# Variants of a minibinder against a DUF1543 domain-containing protein

The target is a DUF1543 domain-containing protein from Acetobacteraceae, possibly a single domain of it.

Target sequence: MKLYVFYLGGSAPGANIEVHDVQFAVARKPEDAYPSLISRWFGTRQSLHIDAYGCITWADGYAVTLSPERPISDRKLYFINMGGYLKGALREEHEFTFLVAATEQDAKARARKSLLVEYQHQHRDNLMEVDECLPLEQIDGLYIHLVPQENGQPVRAEWQGYRRL

Starting binder: MTDEEWVEQLLQEAVRVSAERYRAIKAAAGGGASEDEMMAKLSEVFFGVYDVAKPIVREQFAGRSERAIKYLLSDIRKVFLKRLFQALS

A model of the two together, with the target as the first chain:
Amino acid sequence: MKLYVFYLGGSAPGANIEVHDVQFAVARKPEDAYPSLISRWFGTRQSLHIDAYGCITWADGYAVTLSPERPISDRKLYFINMGGYLKGALREEHEFTFLVAATEQDAKARARKSLLVEYQHQHRDNLMEVDECLPLEQIDGLYIHLVPQENGQPVRAEWQGYRRL
Amino acid sequence: MTDEEWVEQLLQEAVRVSAERYRAIKAAAGGGASEDEMMAKLSEVFFGVYDVAKPIVREQFAGRSERAIKYLLSDIRKVFLKRLFQALS
Repeated sequence: MKLYVFYLGGSAPGANIEVHDVQFAVARKPEDAYPSLISRWFGTRQSLHIDAYGCITWADGYAVTLSPERPISDRKLYFINMGGYLKGALREEHEFTFLVAATEQDAKARARKSLLVEYQHQHRDNLMEVDECLPLEQIDGLYIHLVPQENGQPVRAEWQGYRRL
Repeated sequence: MTDEEWVEQLLQEAVRVSAERYRAIKAAAGGGASEDEMMAKLSEVFFGVYDVAKPIVREQFAGRSERAIKYLLSDIRKVFLKRLFQALS
């Protein structure tokens, strides 16, 4: 069983451009998650497609594993959604990442520090803000367990494209 | 007062309060904190003040669209941080 993250796209009534969402699922392979992605989609059913997906196996100094038993630790995996506008842009830029922290407050503070450091290094024209910190505790009946592991690879797209569901 | 003048007053106060708080934290640390620790303290001060300012900005400009307010807040964060660094340099 693997923890997947999916970047979804499609249409919504009255929208002039595509809408997108990030969803999580536990499955043996990506195709096994399709029914749950379909059920959670907020837009037009027939427009739903996957733009990318990846497997989350490591984040922020921890290996990410799955178990039917609740973890003892108070540390959680957080999905961090960040956003901001470039000067003169019509469209808000978004980024997301994954952090391990004991509380939402700690996760947000660490993400904000990283954004400030990146801005100071002049990698972008604007300072982004943390829009959401979503704890990922239990997904599809399995609990996320975090095991210290100094070296690892943060999630990357395992596949990118267009896959209509 | 114009919208630009209102925002300017907010920024002046945000920078003043943030610079005062950070200087006090830096003095209390007495050079004993790492660069990383001091950056974390700066981030806490900056975003702490921003968190107070954000609902005030949203109330002042409640008649604007959410997108327009997000544009304004993005610009405020950029100008605020730039001026705070200038005040601390």

All structures and binding outcomes here are computed, not measured.

1. Does the binder attach better after A40D, which changes an alanine on its second helix that rests against target Lys113? No, it is predicted to attach about as before. Asp40 keeps the contact and adds a salt bridge to the lysine, whose benefit may be offset by the cost of pulling water away from the charges. The starting binder remains the template, meaning the best design so far.

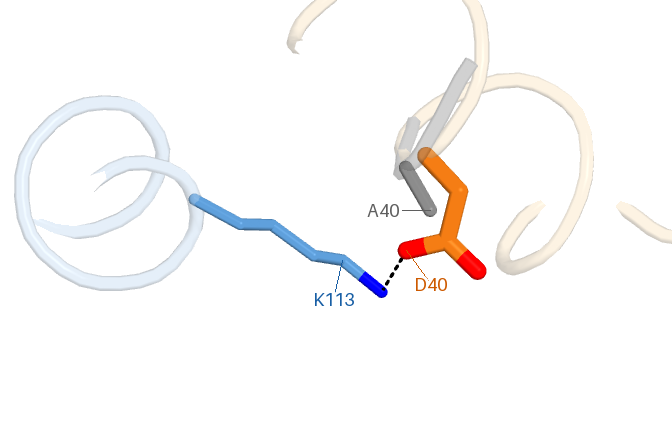
A40D beside target Lys113, with the old side chain in gray, the new one in orange and the target in blue. The close-ups each come from a single predicted structure, whose polar contacts are dashed; the text follows the consensus of the predictions, so the two can differ.

2. Binder Phe47, also on helix 2, lies against target Arg112. Does F47I leave the target more firmly bound? No, far less firmly, according to the prediction. The complex cannot be modelled with confidence, so the new contacts are unknown. A branched isoleucine may be a poor substitute for a flat ring beside arginine.

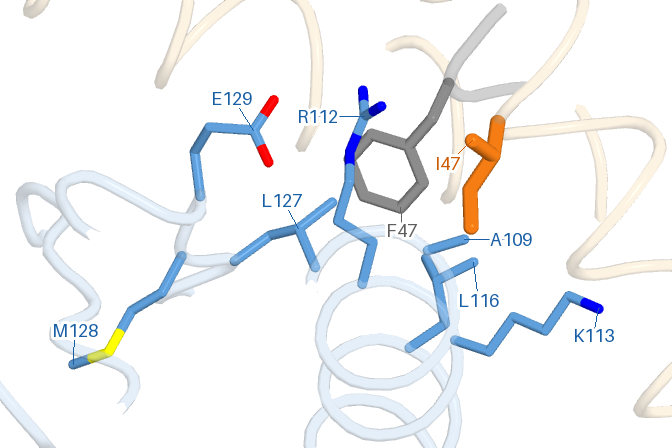
F47I among target residues including Arg112, Leu116 and Leu127.

3. What is the impact of A40S, which puts a hydroxyl on the binder alanine next to target Lys113? Positive, the prediction says. Ser40 still sits against the lysine and now hydrogen bonds to it. A small, neutral partner seems to suit this spot better than a charged aspartate. A40S joins the template.

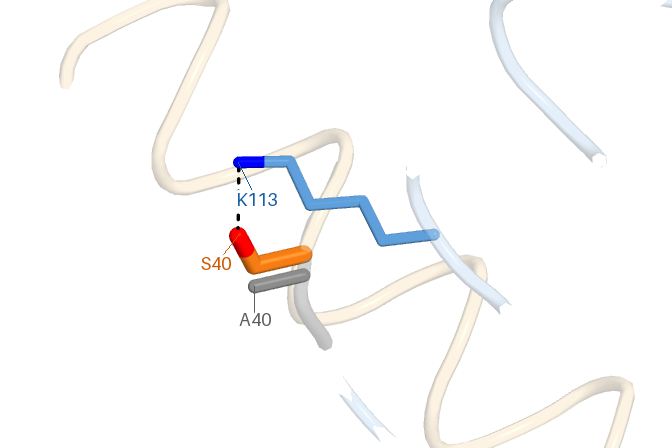
A40S beside target Lys113.

4. Binder Leu81, on helix 3, touches target Leu116, Tyr119 and Leu127. How does binding fare with L81A? Predicted binding improves. Ala81 touches only Tyr119, but binder Met39 and Phe85 now reach target Leu116, and the backbone of binder Lys78 hydrogen bonds to target Tyr119. Removing bulk probably lets the surrounding surfaces settle together. L81A is carried forward.

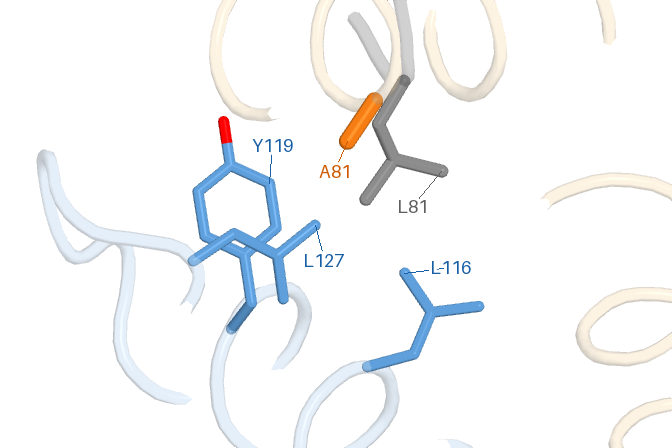
L81A with target Leu116, Tyr119 and Leu127.

5. Does the binder attach better when F47Y adds a hydroxyl to the ring lying against target Arg112? No, modelled binding is about the same, and the template keeps phenylalanine. Tyr47 holds on to Arg112, hydrogen bonds to its backbone and also touches target Leu116. The shared aromatic ring appears to matter more than these additions.

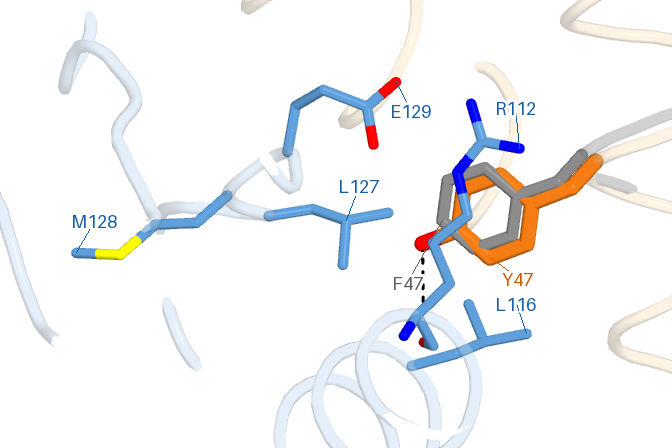
F47Y with target Arg112, Leu116 and their neighbours.

6. Binder Asp51, on helix 2, forms a salt bridge with target Arg112 while sitting near the like charge of target Glu129. Is the target held more firmly after D51Q? No, the predicted hold is much weaker. Gln51 hydrogen bonds to Glu129, which binder Phe47 now touches too, but the bridge to Arg112 is gone. Binder Lys54 also loses its bridge to Glu129, along with its unfavorable closeness to Arg112. The lost charge pairs likely outweigh the relief from repulsion.

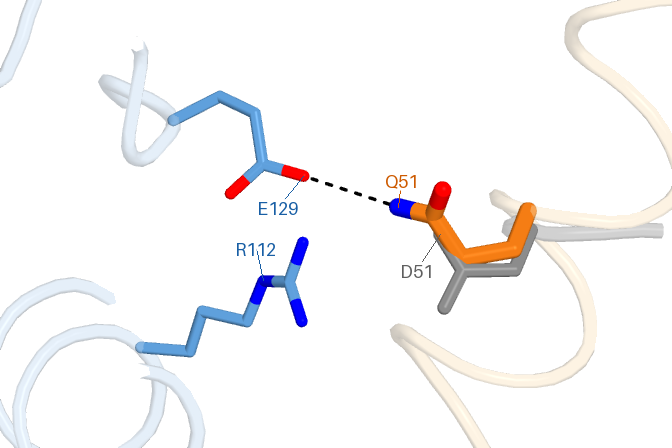
D51Q with target Arg112 and Glu129.

7. On helix 3, binder Ser74 touches target Tyr85 and hydrogen bonds to its backbone. What effect does S74T have on binding? A negative one, as computed. Thr74 rests against target Gly84 and Tyr85 without that hydrogen bond, perhaps because the added methyl group turns the hydroxyl away.

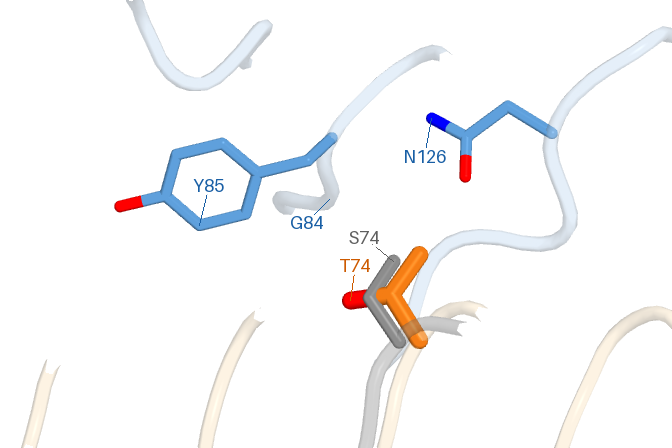
S74T with target Gly84, Tyr85 and Asn126.

8. What becomes of binding when M39R replaces the binder's helix 2 methionine, which lies across target Lys113, Leu116 and Val117? It is essentially unchanged in the prediction. Arg39 only grazes target Lys113, Val117 and His121. Elsewhere, binder Tyr71 shifts its hydrogen bond from the backbone of target Gly88 to that of Leu90, and binder Arg77 stops packing against target Leu127. The methionine's contacts seem to contribute little.

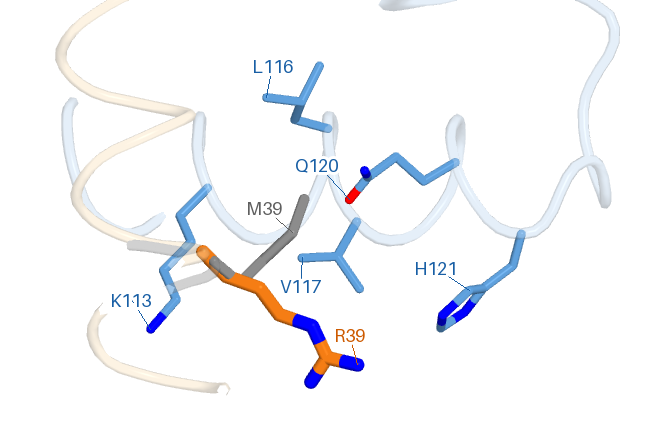
M39R with target Lys113, Leu116, Val117, Gln120 and His121.

9. Binder Lys78, on helix 3, touches target Asp125 and hydrogen bonds to its backbone, while the lysine's own backbone bonds to target Tyr119. Does K78T make the binder attach better? Yes, it is predicted to attach better. Thr78 nestles against target Tyr119 and Asn126 and hydrogen bonds to the backbone of Leu127. A short side chain probably gives up less freedom than lysine when it grips this loop. K78T enters the template.

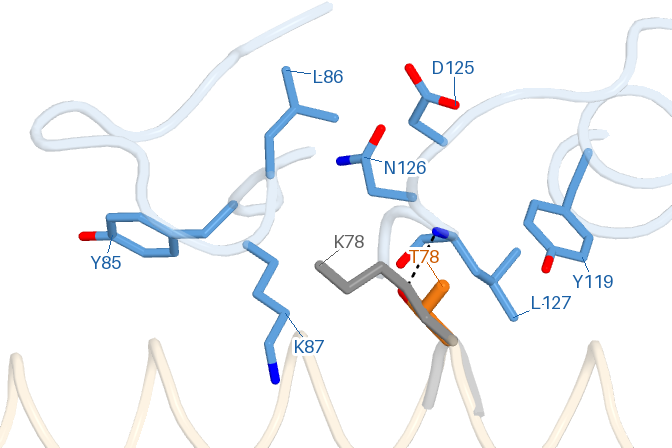
K78T among target residues including Tyr119, Asp125, Asn126 and Leu127.

10. Is the target bound more firmly after M39Q, a polar replacement for the methionine touching target Lys113, Leu116 and Val117? No, about as firmly in the model. Gln39 keeps Lys113 and Val117 and trades Leu116 for a hydrogen bond to target Gln120. Binder Thr78 gains a backbone hydrogen bond to target Tyr119 and loses touch with Asn126. These exchanges may simply cancel.

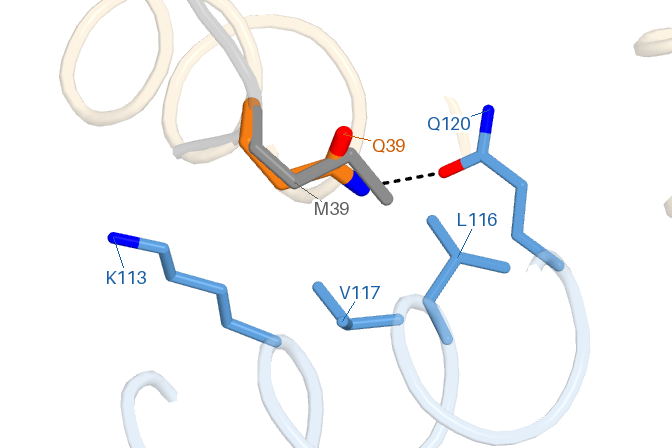
M39Q with target Lys113, Leu116, Val117 and Gln120.

11. What is the impact of M39V, which shortens that same side chain across target Lys113, Leu116 and Val117? The expected effect on binding is negligible. Val39 reaches only Lys113, and binder Asp36 loses its backbone hydrogen bond to that lysine. With charged, polar and small hydrophobic replacements all tolerated, position 39 looks permissive.

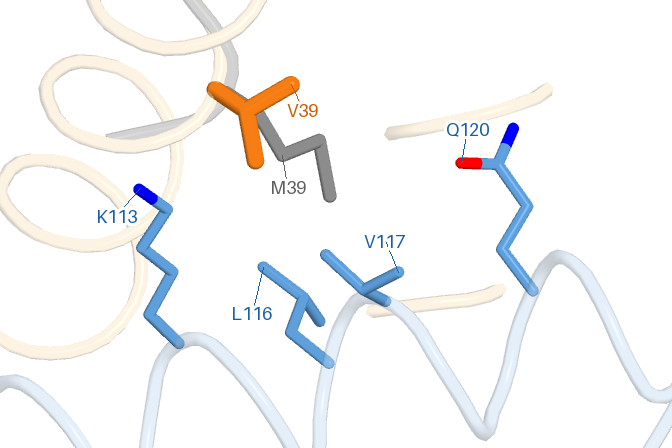
M39V with target Lys113, Leu116, Val117 and Gln120.

12. Binder Arg67, on helix 3, just brushes target Tyr85 and Leu90. How does binding respond to R67V? Predicted binding stays about level. Val67 makes only glancing contact with Tyr85, so the position is probably too peripheral for this swap to matter.

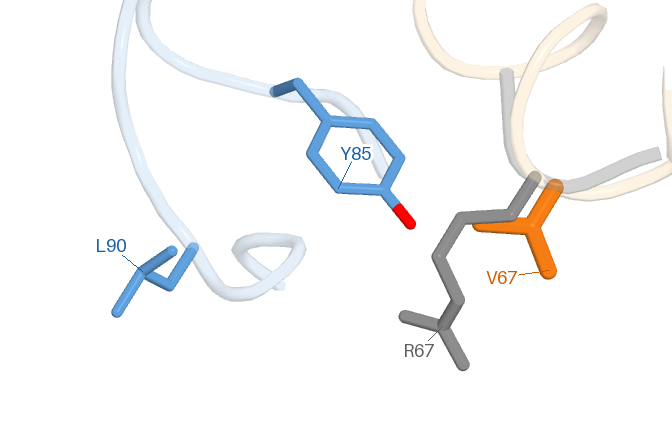
R67V with target Tyr85 and Leu90.

13. Does the binder attach better after F47V, which exchanges the ring against target Arg112 for a small branched side chain? No, it is predicted to attach far less well. Val47 still touches Arg112, but target Lys113 loses its packing with binder Met39 and its hydrogen bond to the backbone of binder Asp36. Alongside the isoleucine and tyrosine variants, this suggests that an aromatic ring helps seat helix 2.

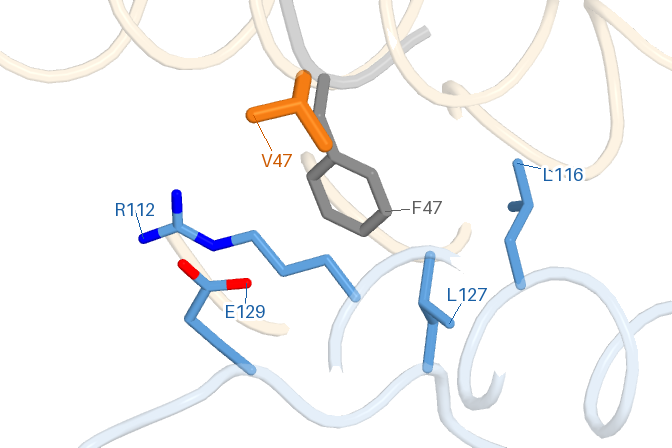
F47V with target Arg112, Leu116, Leu127 and Glu129.

14. Binder Lys70, on helix 3, makes a salt bridge with target Glu92. Does K70M give a firmer hold? No, the computed hold is about as firm as the template's. Met70 gives up the bridge and leans on target Tyr85. The new packing may compensate, or the bridge may be worth little in the first place.

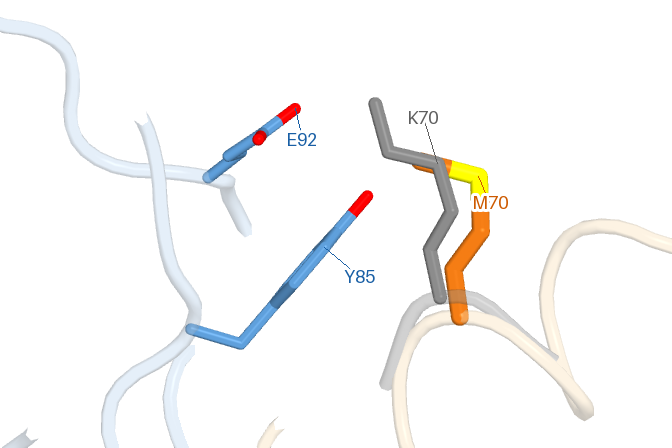
K70M with target Tyr85 and Glu92.

15. What effect does D75S have, at a binder aspartate on helix 3 that skims target Lys87? The predicted change in binding is negligible. Ser75 has no lasting contact with the target, and the aspartate's loose association with the lysine apparently adds little.

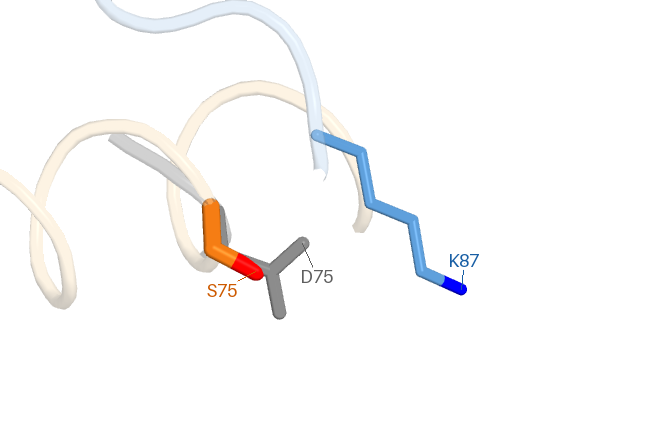
D75S beside target Lys87.

16. How does binding fare when D51R reverses the charge of the binder residue that pairs with target Arg112 and lies near Glu129? Modelled binding is impaired. Arg51 places a positive charge beside Arg112, while binder Lys54 again parts from both Arg112 and Glu129. The loss of the salt bridges is the likely cause, though the contacts do not explain why arginine does less harm than glutamine.

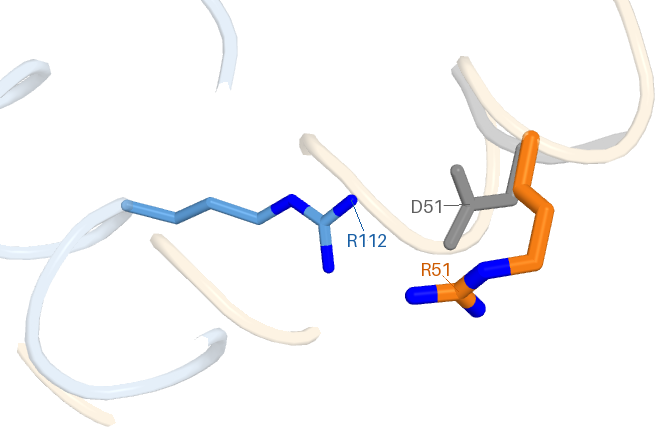
D51R beside target Arg112.

17. Binder Arg77, on helix 3, lies against target Leu127 and Glu129 and hydrogen bonds to the Leu127 backbone. Does R77L leave the target more firmly bound? No, about as firmly by prediction, so the template stands. Leu77 keeps both packing contacts without the hydrogen bond, suggesting that covering this surface matters more than the arginine's polar tip.

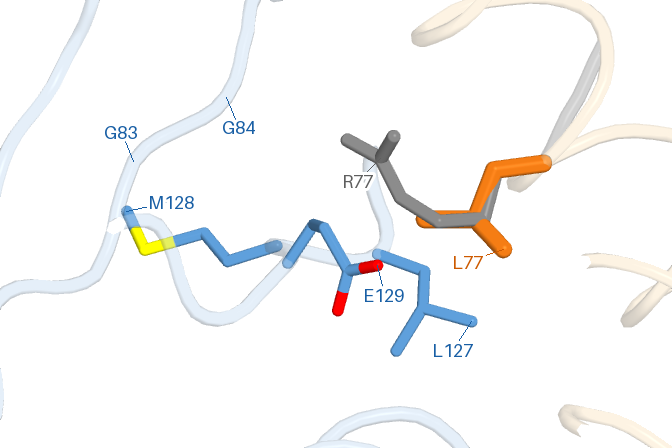
R77L among target residues including Leu127 and Glu129.

The best design overall carries A40S, K78T and L81A, and it is predicted to bind far better than the start, with a confidently modelled interface.

Final binder: MTDEEWVEQLLQEAVRVSAERYRAIKAAAGGGASEDEMMSKLSEVFFGVYDVAKPIVREQFAGRSERAIKYLLSDIRTVFAKRLFQALS

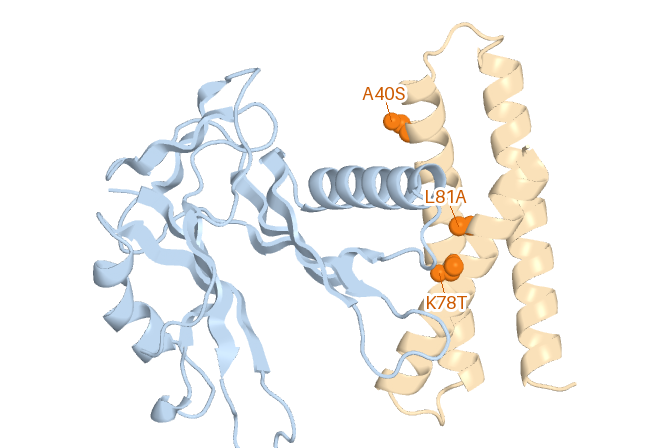
The final complex, with the target in pale blue, the binder in pale orange and the side chains that differ from the start as orange spheres.

So what does this target want from a binder? On helix 2, the predictions favor an aromatic ring at position 47, either phenylalanine or tyrosine, and an aspartate at 51, both facing target Arg112. Keeping that aspartate also goes with keeping the salt bridge from binder Lys54 to target Glu129. At position 40, a small hydrogen-bonding serine suits target Lys113 better than alanine or aspartate does.

On helix 3, the predictions favor short side chains. Binder Ser74 and Thr78 hydrogen bond to the target's loop backbone at Tyr85 and Leu127, respectively, and alanine at 81 seems to leave room for a closer fit around target Leu116 and Tyr119. Binder positions 39, 67, 70, 75 and 77 accept the replacements tried with little predicted effect.

The predictions argue against isoleucine or valine at binder position 47, removing or reversing the charge at 51, and threonine at 74. They also disfavor the longer lysine at 78 and the bulkier leucine at 81.